User: The target is a TIGR02293 family antitoxin from an Idiomarinaceae toxin-antitoxin system, possibly a single domain of it: MQPKDIWAELGLPNEDSRLREQIANGLPIKVLNHVASSMEMTQKSIIEALHIPPTTFLRRKKGGRLTTEESDKLYSLIEVLARSTDLFDGDRKAAVEWMTKKVPGLGHMRPIDMLDSHTNTEAVLDIITRLEYGVYS

The starting design is a 68-residue minibinder: MDFQKVIEKVVKRNKKYLKESEKEIRKIFLAVLKKAERRKGPLTEEEAERIVKKIVIYLYNLKESDIQ

Modelled complex:
């Protein structure tokens, strides 16, 4: 799976500096659509997870790009999706199902609802890391 | 090793904590056990059981005394 990763699947660069530049410029709306398709979720569900009001999103669709802030949240969603997919050995459906279920260790929050801040996103990523490397050492 | 016996044993005994997440937790158990086996070599049934119990404790914020 080295040549193929979720970032390339979504039409995004793998290099951090190039990705940060695209986030700073605003990710194209098509990235959000590809994420929704990849997760088998509606656009409505995705913008709800990102806390983007529907009227705001309509304006974004006309302009073709998200804002930097909205793009940073979408990046967080993609990062969690990528890490959870890897946890489940490439089973994207299982990863999405986990992301949409409440986890008591996260204060009974769903991972998909924890993309509102860097702190919450890091808590989700930390759980995935511990499951991959830490719980059984 | 075939981890299914260990996985079903832990799931059955701790069903009250897993609720509607049983499908996802089984997949987590299998993925983690395979990763542990690749890293450490063959696991005994006891080692596999210990690992999956720790996952439940961690994910569900339990005490070691709560797990069965």
């Amino acid at each position: 799976m080295q040549p193929k990763d979720i970032w390339a699947e979504l039409g995004l660069p793998n290099e951090d500096s190039r990705l940060r530049e695209q986030i700073a410029n605003g990710l194209p709306i098509k990235v959000l659509n590809h994420v929704a398709s990849s997760m088998e979720m509606t656009q409505k569900s995705i913008i709800e997870a990102l806390h983007i009001p529907p009227t705001t999103f309509l304006r974004r669709k006309k302009g073709g790009r998200l804002t930097t802030e909205e793009s940073d949240k979408l990046y967080s969603l993609i990062e969690v999706l990528a890490r959870s997919t890897d946890l489940f050995d490439g089973d994207r459906k299982a990863a999405v199902e986990w992301m949409t279920k409440k986890v008591p260790g996260l204060g009974h929050m769903r991972p998909i609802d924890m993309l509102d801040s860097h702190t919450n996103t890091e808590a989700v990523l930390d759980i995935i890391t511990r499951l991959e490397y830490g719980v059984y050492s | 090793m075939d981890f299914q016996k260990v996985i079903e044993k832990v799931v059955k005994r701790n069903k009250k904590y897993l609720k509607e997440s049983e499908k996802e937790i089984r997949k987590i158990f299998l993925a983690v056990l395979k990763k542990a086996e690749r890293r450490k070599g063959p696991l005994t049934e006891e080692e596999a059981e210990r690992i999956v119990k720790k996952i439940v404790i961690y994910l569900y914020n339990l005490k070691e005394s709560d797990i069965q």

Where do they meet?

Expert: The binder's second and third helices cover a largely hydrophobic site with charged residues around it. On helix 2, I28 rests against target F88, W98 and L131, K35 hydrogen-bonds to the backbone of target D86, and A36 and R39 meet target Y136. On helix 3, K54, I55, Y58, L59 and Y60 face target P104, G105, I127, R130, L131 and V135. All structures and binding effects here are computed, so experiments might show something different.

User: With that design as the reference, what does I55F do?

Expert: It is expected to hurt, so I55 stays. This helix 3 isoleucine sits against target L131, while phenylalanine also reaches target F88 and V135. Helix 2 gains contacts, but binder Y58 loses target R130 and binder L59 loses target L131. The ring may make room for itself at its neighbours' expense.

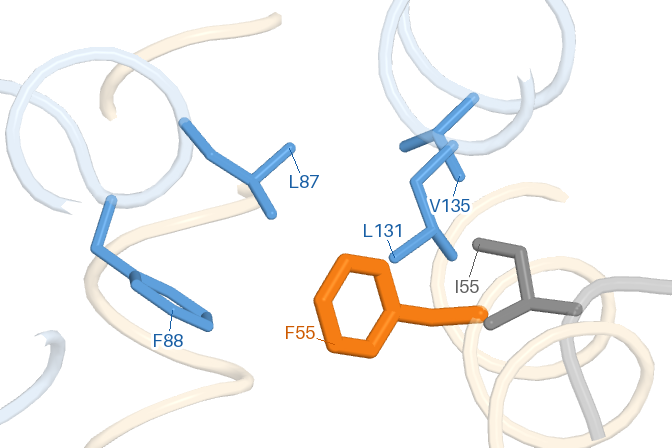
I55F beside target L87, F88, L131 and V135, with the old side chain gray, the new one orange and target residues blue. The close-ups each come from a single predicted structure, whose polar contacts are dashed; the discussion ignores those that don't recur across predictions.

User: What about F29M, on helix 2?

Expert: Predicted binding is much stronger, and this mutant becomes the reference. Neither side chain keeps a steady contact with the target, so the effect appears indirect. Binder I28 picks up target L87, binder Y58 meets target L131, and binder K54 hydrogen-bonds to the backbone of target S137. Flexible methionine may let the helices settle more favorably against the site.

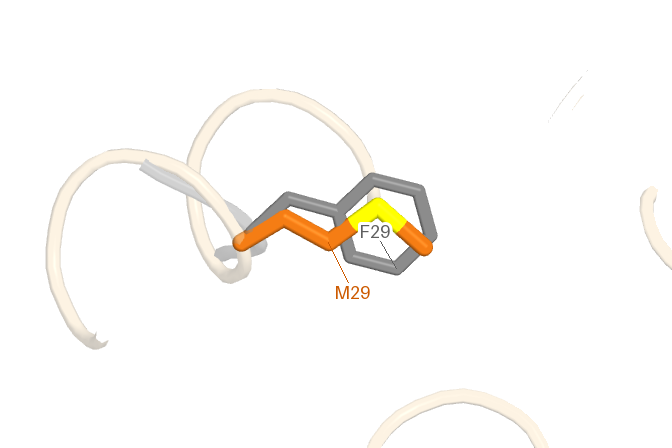
F29M, with no target residue near enough to draw.

User: How does Y58V fare?

Expert: Predicted binding is essentially unchanged, and the reference keeps Y58. From helix 3, tyrosine lies against target R130, L131, G134 and V135 and hydrogen-bonds to the G134 backbone. Valine touches target I127, R130 and L131, and that different packing may make up for losing the ring and its bond.

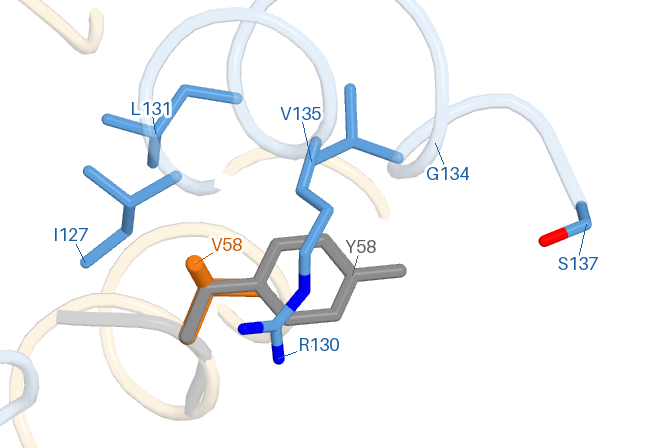
Y58V among target I127, R130, L131, G134, V135 and S137.

User: And L59I, next door?

Expert: The modelled interaction gets weaker, so L59 stays. Both isomers touch target L131 and share a backbone hydrogen bond with target G105, so local contacts don't explain it. Branching nearer the backbone may shift the binder: although its K27 gains a salt bridge to target E97, its E24, I28 and R39 lose interactions with target W98, L87 and Y136, respectively.

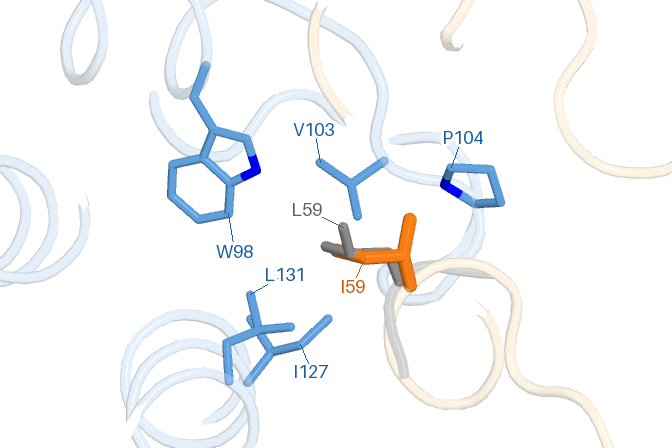
L59I near target W98, V103, P104, I127 and L131.

User: What happens with S21G?

Expert: Predicted binding is improved, and S21G joins F29M in the reference. Serine, in the loop before helix 2, only grazes target K101 and K102, and glycine makes no lasting contact. Its backbone freedom may help nearby residues find partners. Binder E20 gains a hydrogen bond to target H108 and binder K27 a salt bridge to target E97, though some packing against target K101 and Y133 goes.

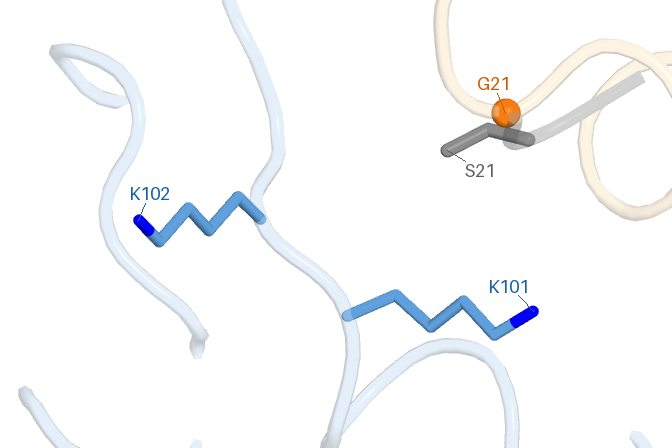
S21G beside target K101 and K102.

User: What does Y58D do?

Expert: This mutant is a better predicted binder and becomes the reference. Aspartate gives up tyrosine's broad packing and its bond to target G134 for a salt bridge with target R130, while contacts around target V135 rearrange. Since valine made no difference here, the gain plausibly comes from complementary charge more than from smaller size.

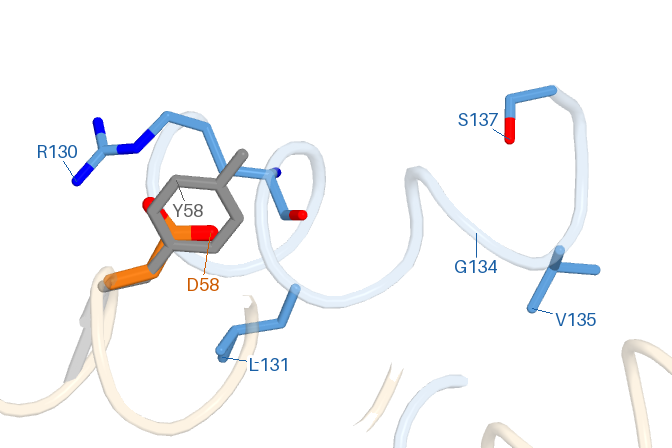
Y58D with target R130, L131, G134, V135 and S137.

User: How about V32R?

Expert: Predicted binding is much weaker, so V32 stays. This helix 2 valine makes a hydrophobic contact with target V135. Arginine instead reaches target L87 and E132, and binder K35 loses its hold on target D86, D89 and E132. The long, positive side chain probably competes for the space that lysine uses.

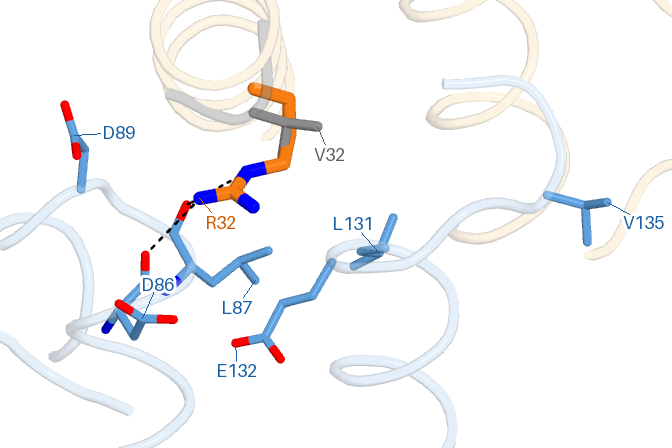
V32R among target D86, L87, D89, L131, E132 and V135.

User: And D58Q?

Expert: It is expected to hurt, and D58 is retained. Glutamine hydrogen-bonds to target R130 and lies against it and L131, but a neutral amide cannot form the salt bridge. That supports charge as the reason aspartate is favored here.

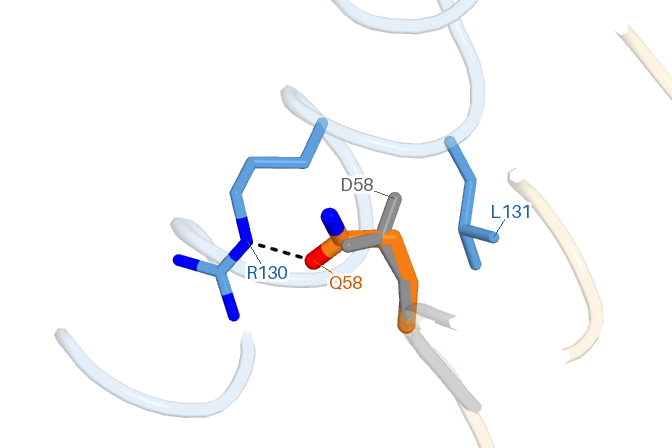
D58Q beside target R130 and L131.

User: What comes of E24Q?

Expert: Predicted binding is about the same, so the reference stands. Early in helix 2, glutamate forms a salt bridge with target K101 but also sits near the negative target E97. Glutamine keeps the packing against target W98 and K101 while removing both attraction and repulsion, which may cancel out.

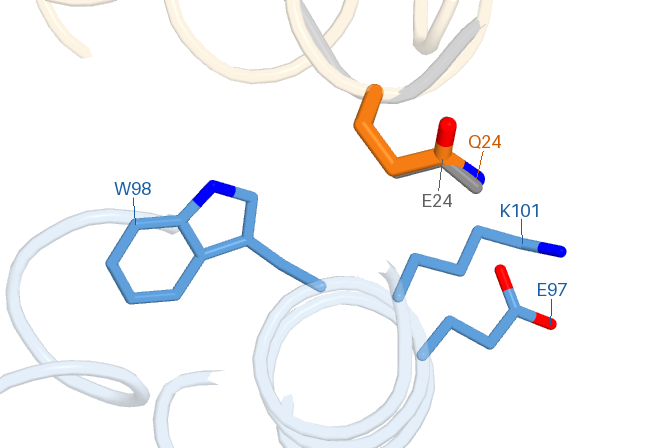
E24Q near target E97, W98 and K101.

User: What about K40W?

Expert: The modelled interaction gets far weaker, and K40 stays. From helix 2, lysine donates hydrogen bonds to the backbone of target G134 and S137, at the end of that chain. Tryptophan leans on target Y136 instead, and binder K35, A36 and R39 all lose target V135. The bulky ring seems a poor substitute for a polar anchor on this tail.

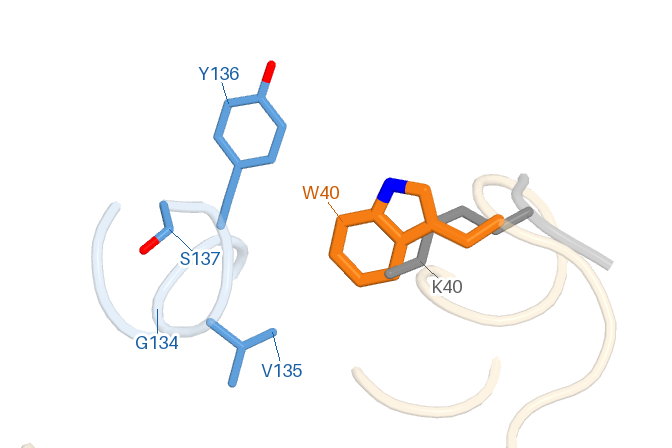
K40W alongside target G134, V135, Y136 and S137.

User: How does K35R compare?

Expert: It is a far poorer predicted binder and is set aside. Lysine bonds to the backbone of target D86, touches target D89 and V135, and forms a salt bridge with target E132. Arginine keeps only the D86 bond, and binder K40 loses its bonds to the target's tail. With charge preserved, the larger, flat head of arginine is the likely problem.

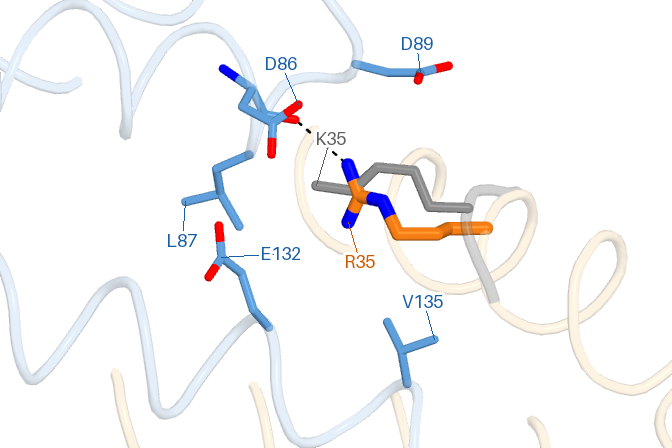
K35R among target D86, L87, D89, E132 and V135.

User: And the same exchange in K23R?

Expert: Predicted binding is effectively unchanged, so K23 remains. Either residue forms a salt bridge from helix 2 to target E97. Arginine also comes near the positive target K101, at no evident cost.

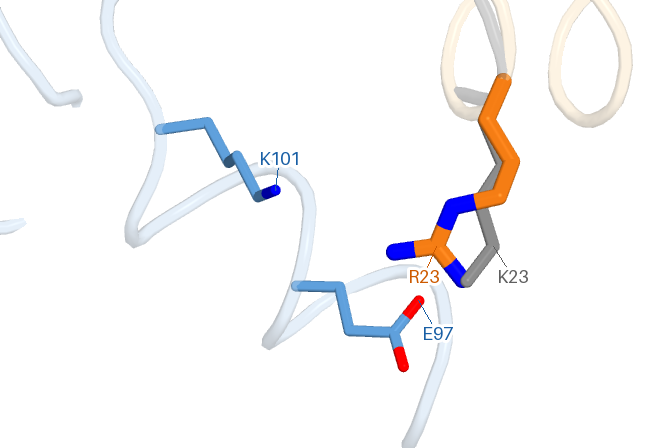
K23R beside target E97 and K101.

User: What does K27F do?

Expert: Predicted binding is reduced, and K27 stays. This helix 2 lysine lies against target F88 and pairs with target E97. Phenylalanine spreads over target F88, A94, E97 and W98, but apparently that packing cannot replace the charge pair. Binder E24 also loses its contact with target W98 and its bridge to target K101, though E24Q suggests the bridge is dispensable when the nearby repulsion goes too, as it does here.

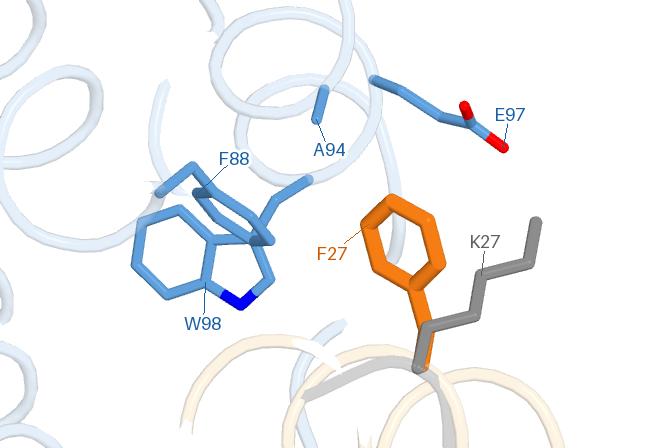
K27F near target F88, A94, E97 and W98, with the old binder laid onto the new pose.

User: How about I51T?

Expert: Predicted binding stays about level, and I51 is kept. Isoleucine on helix 3 rests against target G134, which the smaller, polar threonine only brushes. That contact seems to contribute little.

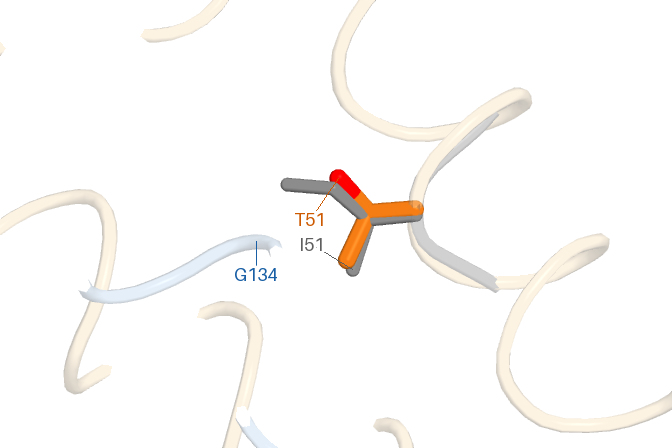
I51T beside target G134.

User: What happens with L59F?

Expert: The modelled interaction is about as strong as before, so L59 remains. Leucine touches target W98 and L131, phenylalanine touches target P104 and L131, and both keep the backbone bond to target G105. Taken with L59I, this suggests the position tolerates extra bulk better than branching close to the backbone.

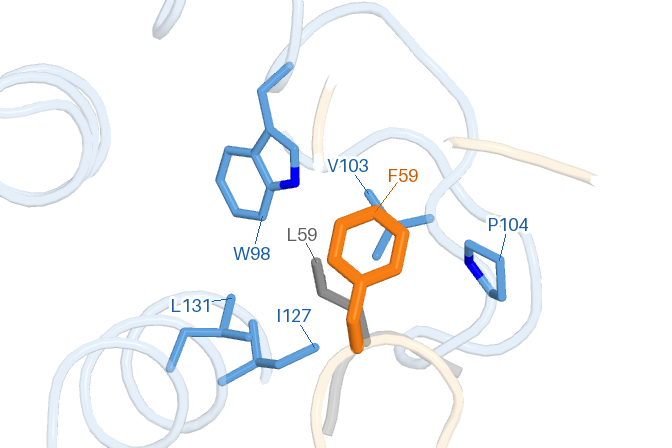
L59F near target W98, V103, P104, I127 and L131.

User: And K35N?

Expert: Predicted binding is greatly reduced, so K35 stays. Asparagine bonds to the backbone of target D86 and L87 and still touches target D89 and V135, but the salt bridge to target E132 is gone. Binder E24 loses contacts as well. Arginine also lost the E132 bridge, so this position probably needs lysine's charge and shape together.

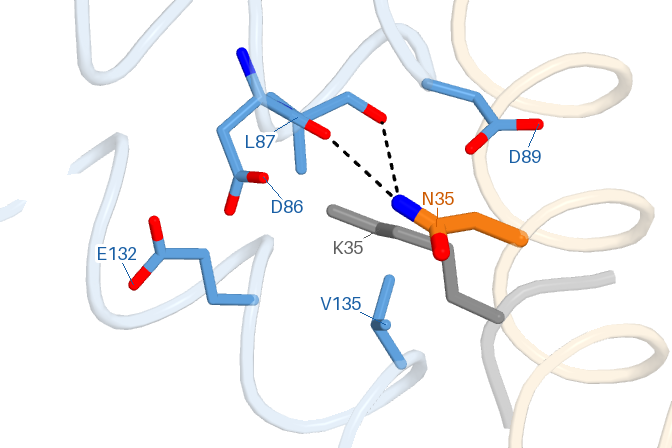
K35N among target D86, L87, D89, E132 and V135.

User: Which design is best overall?

Expert: The one carrying the mutations S21G, F29M and Y58D, a far better predicted binder than the start, with a confidently modelled interface: MDFQKVIEKVVKRNKKYLKEGEKEIRKIMLAVLKKAERRKGPLTEEEAERIVKKIVIDLYNLKESDIQ

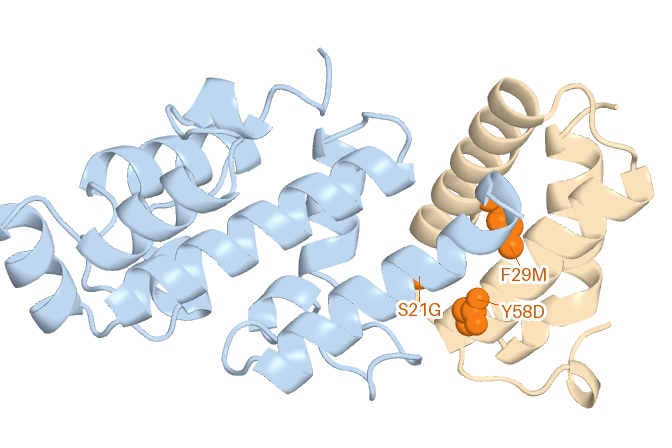
The final complex, with the target pale blue, the binder pale orange and side chains that differ from the start as orange spheres.

User: What does this target want from a binder?

Expert: The predictions favor a hydrophobic centre ringed by well-placed charges. Binder I28, V32, I55 and L59 cover target L87, F88, W98, L131 and V135, with valine preferred to arginine at 32, isoleucine to phenylalanine at 55, and leucine or phenylalanine to isoleucine at 59.

Around that centre, they favor lysine at binder position 35 for target D86 and E132, lysine at 40 for the backbone of the target's tail, lysine at 27 for target E97, and aspartate at 58 for target R130. Methionine at 29 and glycine at 21 appear to help indirectly, while binder positions 23, 24 and 51 tolerate the substitutions tried.

Above all, the predictions argue against replacing binder K35, crowding it with arginine at 32, or putting tryptophan at 40. Trading the salt bridge at 27 or 58 for extra packing is also expected to hurt.